Substitutions in an antibody Fv against a nematode immunoglobulin domain

An aspartate in a target loop is the focus of the starting interface, where the heavy chain meets it with a tryptophan, an asparagine and an arginine. The light chain covers a proline and a glutamate farther along that loop. The target is an immunoglobulin domain protein from Strongyloidea, possibly one domain of a longer chain. All structures and binding changes here are computed predictions, not measurements.

Target: MRSYFPARPVVSVNSSDSMSVSPSDPSLVVAAPLHVSMESTAHIICPVNGYPHPLIVWYKDGIPLETSTKVSFHKNTVEINRIEDEDAGIYRCVASNQFPIYVDGPEQEFEVKVDRQLRISG

Starting Fv: VH: QVHLVQSGAEVKKPGASVKVSCKASGYTSTTYYIHWVRQAPGQRLEWMGWISILYGNTRYSQKFQDRVTITRDTSASTAYMELSSLRSEDTAVYYCALPLDAENAFLKMIWGQGTMVTVSS VL: DIVMTQSPDSLAVSLGERATINCKSSQNLLHSNIGLDFLAWYQQKPGQPPKLLFYWASKRASGVPDRFSGSGSGTDFTLTISSLQAEDVAVYYCHQARNSLTTFGGGTKVEIK

Computed backbone of the complex, before any changes:
């Protein structure tokens, strides 16, 4: 029984956020840097929608993040507690889902990636 | 198919600097980190650092951070490693390496052929 | 930094016999969410760059013969060559990428006895 229409992951538009598509990879979107204070908690949002709900995997500087006392995941958000200088870097969310595009077709995987630089202010 | 092509061998005197290039050819999507690793004759592999070709940010090994500078030219898909204040113990083969895909972090690397740098008086 | 310790430093094995190489990490390499270990094995022959054998500790790279196997988890890992061939004479390295400051083991030289 089918009650939803599948949709590949797409970036949600926000008029106050600057984003651009990478020239070398059309599935990669580069968002504006996020500025956070030392010792605060950073909230980095993966601004994507899709159906089935995309699986979100987070990376820092090419290394997958994992749940810890420092790092937690809530839906499309990763939280980085007690920000210190080491936490600066490029944070990537990879949002993916999978569905056939026609009846009885093969499963196809779709993804979008969003990069955001985390910078630590003063 | 991705290939890494490094610049040719170098002979340097103590106190000089050396700059080795590494050009990535072929399509690579989003795993655009160039690593530098050296190996002195008969010695272990030593990781020196990496650069993101897309963003230019770097991480350096603590051992080398005072003497190494890694840079890139995004339009040429090329990374450079410059090591200053050379000593005889810096005589080594210098490799660049590239992770093949994002999902495997830095585990699945391809390697350049290496660049021999000889430091002798 | 994560220190990778290999043992033995060298070993001599008769053709057709088993070679066992151990690698120990100073920190846990297991990713708790993915359930995989940030460990790779490389083979290096004289005058050549390293060649990937295994990633995620036990996943075989393309073209690696079945006689090679990778095992272990957490802090203790093993590379096994079940029946040593002449072409397997090389130095073998473990490599961790648990964080972006990746490191290599000291290497294990495998020779024919």
């Amino acid at each position: 029984m089918r009650s939803y229409f599948p949709a590949r992951p797409v970036v949600s538009v926000n008029s106050s956020d600057s984003m651009s598509v990478s020239p070398s990879d059309p599935s990669l979107v580069v968002a504006a840097p996020l500025h956070v204070s030392m010792e605060s908690t950073a909230h980095i949002i993966c601004p994507v929608n899709g159906y089935p709900h995309p699986l979100i995997v987070w990376y820092k500087d090419g290394i997958p993040l994992e749940t810890s006392t420092k790092v937690s995941f809530h839906k499309n958000t990763v939280e980085i507690n007690r920000i210190e200088d080491e936490d600066a870097g490029i944070y990537r969310c990879v949002a993916s889902n999978q569905f056939p595009i026609y009846v009885d077709g093969p499963e196809q995987e779709f993804e979008v990636k969003v990069d955001r630089q985390l910078r630590i202010s003063g | 198919q991705v290939h890494l092509v490094q610049s040719g061998a170098e002979v340097k005197k103590p106190g000089a600097s050396v700059k080795v290039s590494c050009k990535a050819s072929g399509y690579t999507s989003t795993t655009y980190y160039i690593h530098w690793v050296r190996q002195a004759p008969g010695q272990r592999l030593e990781w020196m650092g990496w650069i993101s070709i897309l963003y230019g940010n770097t991480r350096y090994s603590q051992k080398f951070q005072d003497r190494v500078t890694i840079t890139r030219d995004t339009s040429a898909s090329t990374a450079y490693m410059e090591l200053s204040s050379l000593r005889s113990e810096d005589t080594a083969v210098y490799y660049c390496a590239l992770p093949l895909d994002a999902e495997n972090a830095f585990l699945k690397m391809i390697w350049g052929q290496g660049t021999m740098v000889t430091v002798s008086s | 930094d994560i220190v990778m310790t290999q043992s033995p430093d060298s070993l001599a094995v008769s053709l057709g016999e088993r070679a066992t190489i151990n690698c120990k990490s100073s920190q846990n390499l297991l990713h708790s969410n993915i359930g995989l270990d940030f460990l790779a094995w490389y083979q290096q022959k004289p005058g050549q760059p390293p060649k990937l054998l295994f990633y995620w500790a036990s996943k075989r790279a393309s073209g690696v013969p079945d006689r090679f196997s990778g095992s272990g988890s957490g802090t203790d890992f093993t590379l096994t060559i079940s029946s040593l061939q002449a072409e397997d004479v090389a130095v073998y390295y473990c490599h961790q990428a648990r964080n972006s400051l990746t490191t290599f083991g000291g290497g294990t030289k495998v020779e024919i006895k």

Numbering is sequential along each chain. Antibody residues are labelled heavy or light, and all others are the target's. Each trial modifies the template, the best design so far.

Trial 1. Heavy Ala102Phe (CDR-H3) and light Leu30Phe (CDR-L1) replace residues that graze Tyr59 and Glu66, respectively. The variant is predicted to bind less avidly than the template. Heavy Phe102 packs against Tyr59, Asp61, Gly62 and Arg92, but light Phe30 makes no steady contact. Loss of the heavy Arg59 salt bridge to Asp61 may offset the new packing.

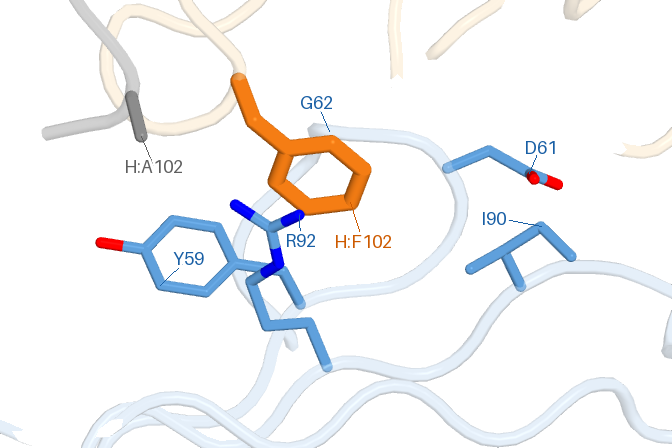
Heavy Ala102Phe near Tyr59, Asp61 and Arg92, with the old side chain gray, the new one orange and target residues blue. Only one of the repeated predictions is pictured each time, with dashes for its possible hydrogen bonds; the discussion ignores those that don't recur across predictions.

Trial 2. Heavy Thr30Ser alters a CDR-H1 residue whose backbone hydrogen-bonds to Arg92. Light His31Tyr replaces a CDR-L1 ring that contacts Pro64 and Glu66 and hydrogen-bonds to the Pro64 and Leu65 backbone. The predicted interaction suffers greatly. No reliable binding arrangement emerges, so the cause is unresolved.

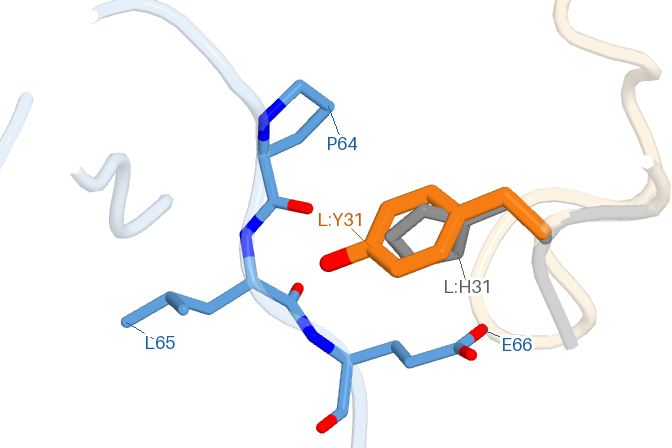
Light His31Tyr, superimposed on the template's pose, near Pro64, Leu65 and Glu66.

Trial 3. Heavy Ala102Phe, beside Tyr59, is paired with light His31Phe, at the histidine bonded to the loop backbone. Predicted recognition improves, and both substitutions enter the template. Light Phe31 gives up the hydrogen bonds but covers Ile63, Pro64 and Glu66. Heavy Phe102 lies against Asp61, Gly62, Ile90 and Arg92, while heavy Glu103 gains a salt bridge to Arg92. Broader nonpolar burial plausibly helps, although heavy Ala102Phe was not sufficient in trial 1.

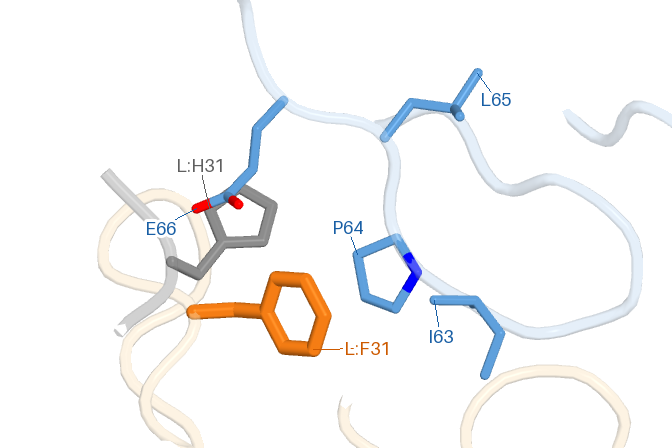
Light His31Phe beside Ile63, Pro64, Leu65 and Glu66.

Trial 4. Heavy Tyr33Ala removes a hydrogen bond to Asp61, and heavy Phe102Leu replaces the ring spanning Asp61, Gly62, Ile90 and Arg92. The variant is expected to bind far less avidly than the template. Its placement is uncertain, but shrinking two aromatics around Asp61 may leave too little complementary surface.

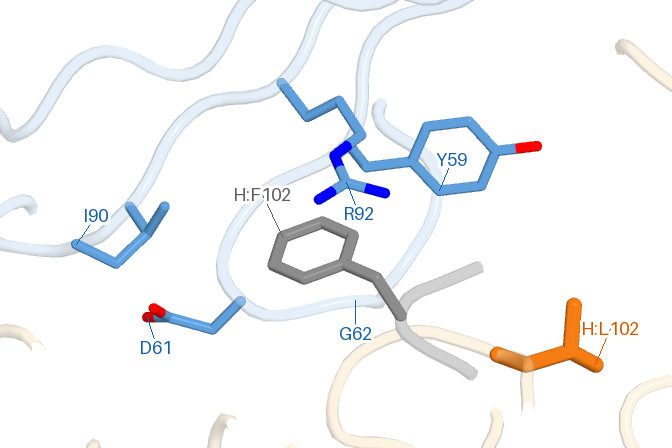
Heavy Phe102Leu, superimposed on the template's pose, near Asp61, Ile90 and Arg92.

Trial 5. Heavy Leu54Arg changes a CDR-H2 residue without steady contact, light Phe38Tyr a ring against Pro64, and light Ala97Ser a CDR-L3 residue grazing Ile63. The predicted interaction benefits, and all three are carried forward. Heavy Arg54 only brushes Val30, and both light positions keep their contacts. Elsewhere, heavy Glu103 adds a salt bridge to Lys113, and heavy Ala105 gains Ile63 packing and a backbone hydrogen bond with Gly62. The benefit may thus come indirectly, through the seating of CDR-H3.

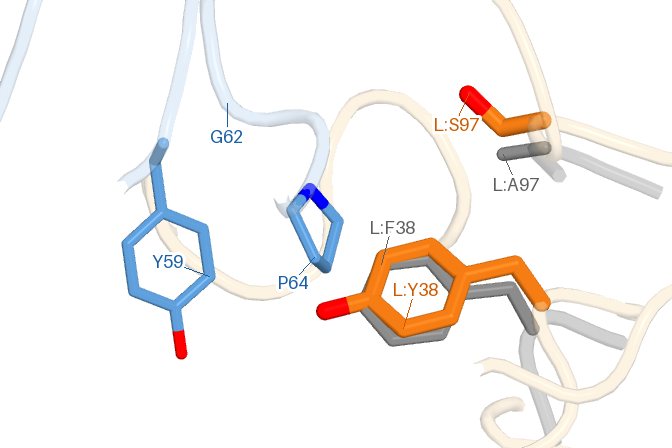
Light Phe38Tyr and Ala97Ser with Tyr59, Gly62 and Pro64.

Trial 6. Heavy Ser52Lys lengthens a residue grazing Ile90, and heavy Phe102Tyr adds a hydroxyl to the ring against Ile90 and Arg92. Heavy Glu103Asp shortens the acid bridging Arg92 and Lys113. Predicted recognition is much poorer than in the template. No dependable pose results, and the three effects cannot be separated.

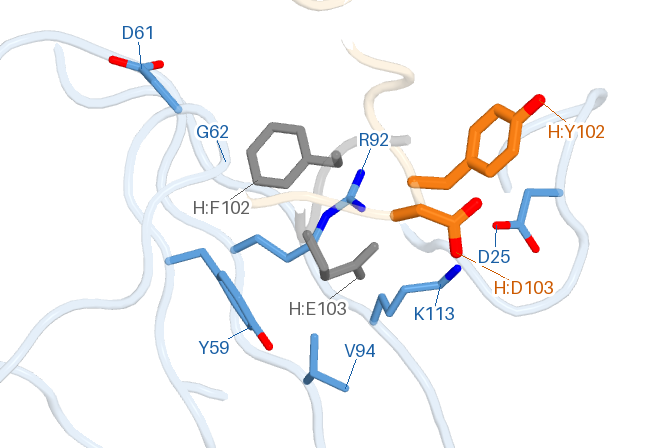
Heavy Phe102Tyr and Glu103Asp near Tyr59, Arg92 and Lys113.

Trial 7. Heavy Ser52Thr sits at the edge of Ile90, and light Ile34Phe replaces a side chain resting on Val57 and Pro64. The variant is predicted to bind less avidly than the template. Heavy Thr52 still grazes Ile90, and light Phe34 additionally reaches Tyr59. However, heavy Glu103 loses Lys113 and heavy Ala105 loses Ile63, suggesting that added bulk shifts CDR-H3.

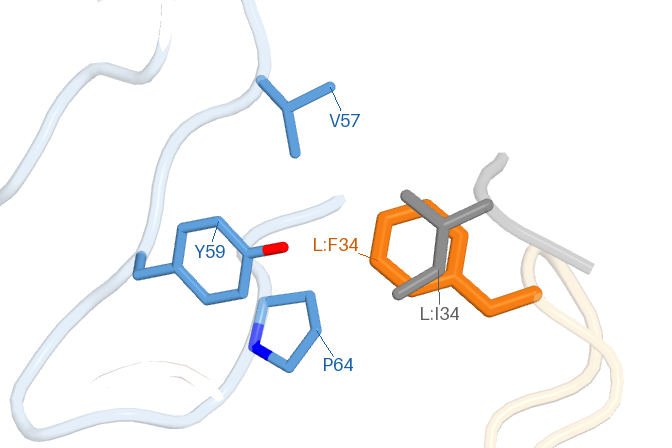
Light Ile34Phe beside Val57, Tyr59 and Pro64.

Trial 8. Light Phe31His reverts the ring covering Ile63, Pro64 and Glu66, while light Ser32Asn changes a marginal contact with Glu66. The predicted interaction suffers greatly. Light His31 regains a hydrogen bond to the Leu65 backbone but leaves Ile63, and light Asn32 only brushes Glu66 and Thr67. Nonpolar cover may matter more here than that bond.

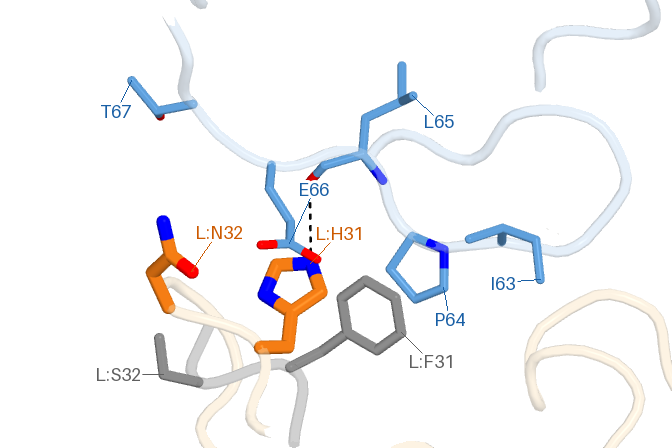
Light Phe31His and Ser32Asn along the loop from Ile63 to Thr67.

Trial 9. Heavy Phe102Leu replaces the ring contacting Tyr59, Asp61, Gly62, Ile90 and Arg92, and light Ser97Ala reverts a residue near Ile63. Predicted recognition is much poorer, with no reliable pose. Since earlier templates tolerate light Ala97, suspicion falls on the leucine, which lacks phenylalanine's broad, flat face.

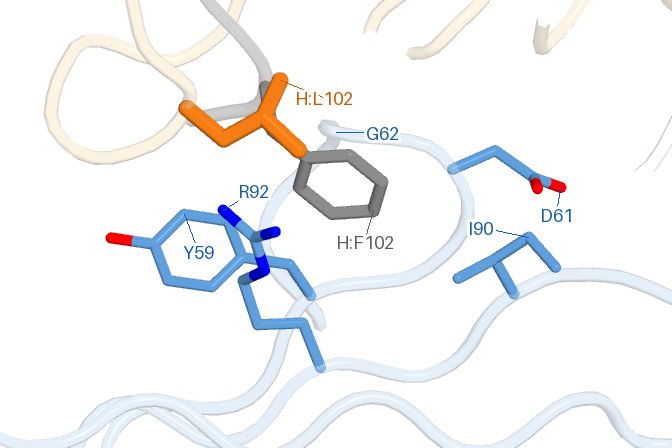
Heavy Phe102Leu near Tyr59, Asp61, Gly62, Ile90 and Arg92.

Trial 10. Heavy Ser52Met and light Ser100Tyr enlarge residues grazing Ile90 and Ile63, respectively. Heavy Glu103Asp shortens a side chain that packs against Tyr59 and Val94 and pairs with Arg92 and Lys113. The variant is expected to bind far less avidly. Heavy Met52 gains packing with Ile90 and light Tyr100 stays marginal, but heavy Asp103 retains only Tyr59. Aspartate appears too short for either salt bridge.

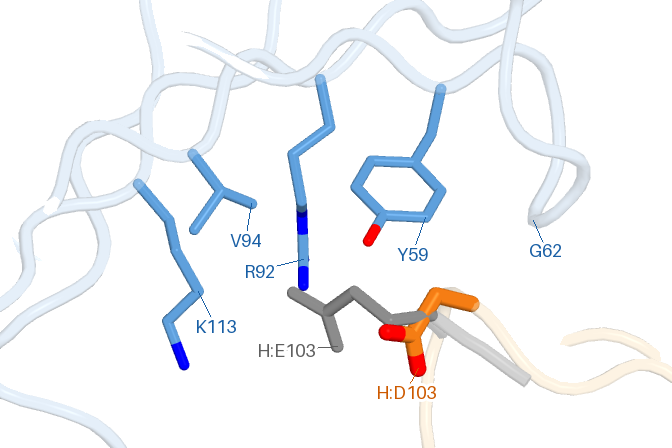
Heavy Glu103Asp with Tyr59, Arg92, Val94 and Lys113.

Trial 11. Heavy Thr30His changes a residue now brushing Ser22, and light Phe31Tyr adds a hydroxyl to the ring over Ile63, Pro64 and Glu66. The predicted interaction suffers greatly. Heavy His30 merely grazes Ser24, light Tyr31 loses Ile63, and the Lys113 salt bridge disappears. The hydroxyl may displace the ring, although here, as in trial 2, heavy position 30 also changes.

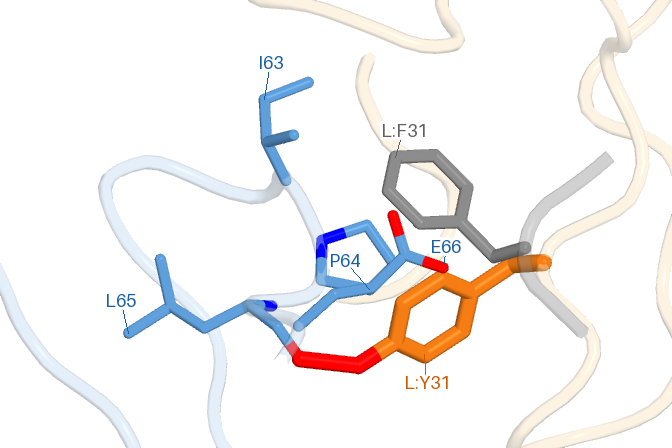
Light Phe31Tyr beside Ile63, Pro64 and Glu66.

Trial 12. Heavy Asn57Asp adds a charge to a residue grazing Asp61, Gly89 and Ile90, while heavy Glu103Tyr replaces the partner of Arg92 and Lys113. Predicted recognition is much poorer. Heavy Asp57 hydrogen-bonds to Gln117, and heavy Tyr103 packs against Tyr59, Val94 and Lys113 and hydrogen-bonds to Glu111. These neutral contacts apparently cannot replace two salt bridges and the heavy Ala105 contacts, which also vanish.

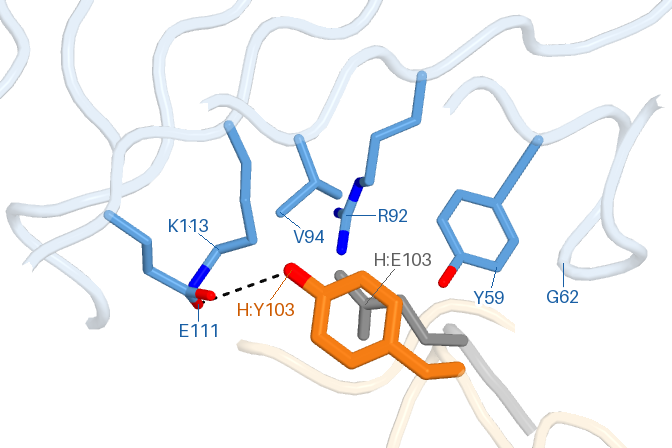
Heavy Glu103Tyr among Tyr59, Arg92, Glu111 and Lys113.

Trial 13. Heavy Phe102Ala removes the ring against Tyr59, Ile90 and Arg92, and light Arg98Lys alters the salt-bridge partner of Glu66. The variant is predicted to bind far less avidly, and its pose is uncertain. The starting design docks with heavy Ala102, so either the lysine contributes or the template has come to depend on the ring.

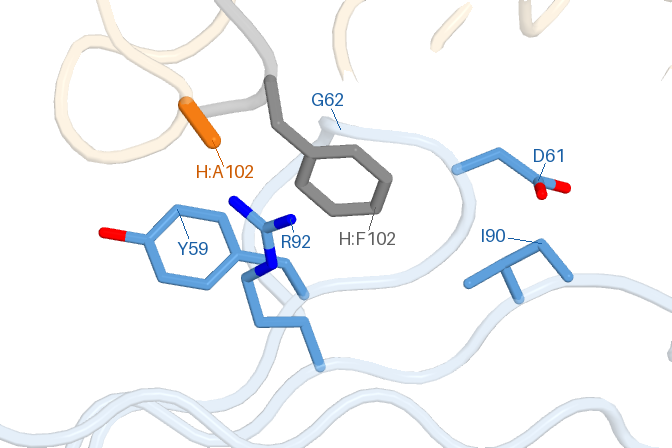
Heavy Phe102Ala near Tyr59, Ile90 and Arg92.

Trial 14. Heavy Tyr33Lys replaces a ring that contacts and hydrogen-bonds to Asp61, heavy Ala105Glu a residue engaging Gly62 and Ile63, and light Leu30Ala one grazing Glu66. The predicted interaction suffers greatly. Heavy Lys33 forms no salt bridge with Asp61, heavy Glu105 touches Gly62 without the backbone bond, and light Ala30 has no steady contact. Long charged side chains seem ill suited to this close fit.

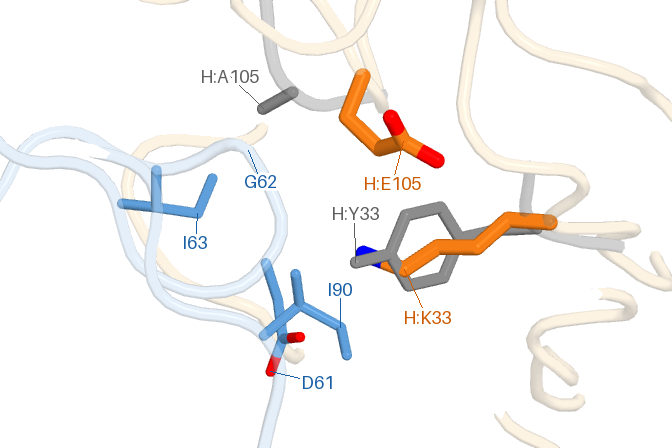
Heavy Tyr33Lys and Ala105Glu around Asp61, Gly62 and Ile63.

Trial 15. Light Phe31Leu changes the ring over Ile63, Pro64 and Glu66, light Arg98Gly removes the partner of Glu66, and light Asn99Ser trims a residue near Ile63. Predicted recognition is much poorer. Light Leu31 misses Ile63, light Gly98 makes no steady contact, and light Ser99 stays marginal. Lost packing and lost charge pairing probably both contribute.

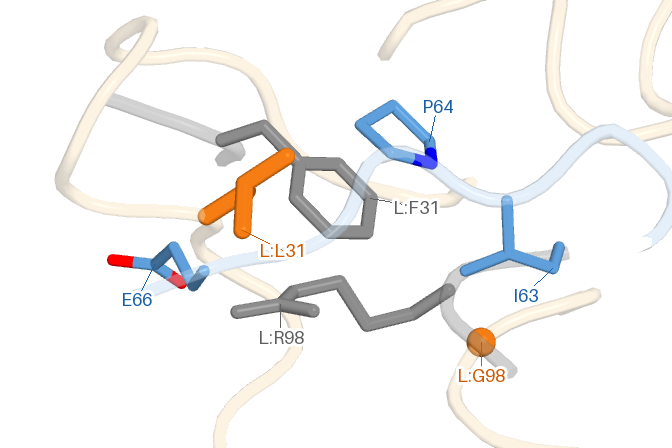
Light Phe31Leu and Arg98Gly with Ile63, Pro64 and Glu66.

Trial 16. Heavy Arg54Gly and Asn104Leu replace residues that only brush Val30 and Gly62, respectively. The variant is predicted to bind more avidly than the template, and both substitutions are retained. Heavy Gly54 has no steady contact and heavy Leu104 remains marginal, while the light Ser32 backbone gains a hydrogen bond to Glu66. Contacts at the substituted positions do not explain the gain.

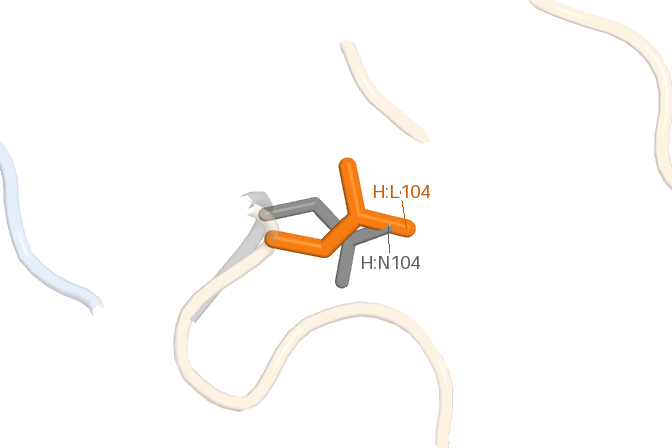
Heavy Asn104Leu, with no target residue close enough to be drawn.

The trial 16 variant is the best overall, with a confidently modelled interface and much better predicted binding than the start. It carries heavy Leu54Gly, Ala102Phe and Asn104Leu, and light His31Phe, Phe38Tyr and Ala97Ser.

Final Fv: VH: QVHLVQSGAEVKKPGASVKVSCKASGYTSTTYYIHWVRQAPGQRLEWMGWISIGYGNTRYSQKFQDRVTITRDTSASTAYMELSSLRSEDTAVYYCALPLDFELAFLKMIWGQGTMVTVSS VL: DIVMTQSPDSLAVSLGERATINCKSSQNLLFSNIGLDYLAWYQQKPGQPPKLLFYWASKRASGVPDRFSGSGSGTDFTLTISSLQAEDVAVYYCHQSRNSLTTFGGGTKVEIK

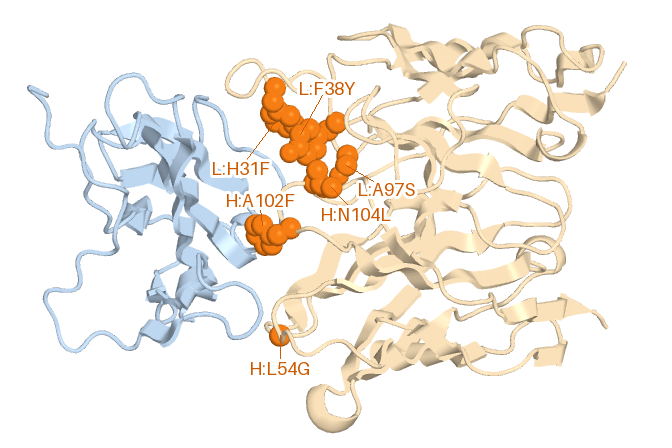
The final complex, with the target pale blue, the binder pale orange and side chains that differ from the start as orange spheres.

The predictions favor a binder that covers the Asp61 to Glu66 loop and its neighboring strands, although no substitution is tested alone. On the heavy chain, they favor phenylalanine at 102 against Tyr59, Ile90 and Arg92, and glutamate at 103, long enough to reach Arg92 and Lys113. Heavy Tyr33 and Trp50 supply aromatic contact with Asp61, and the small heavy Ala105 lies close to the Gly62 backbone. On the light chain, they favor phenylalanine at 31 across Ile63 and Pro64, with light Ile34 and Tyr38 also against the proline and light Arg98 paired with Glu66.

They disfavor the combinations that replace either phenylalanine, even with tyrosine or leucine, shorten or neutralize heavy Glu103, alter light Arg98, or put charges at heavy 33 and 105. Extra bulk at heavy 52 or light 34 adds contacts in some variants without improving predicted binding.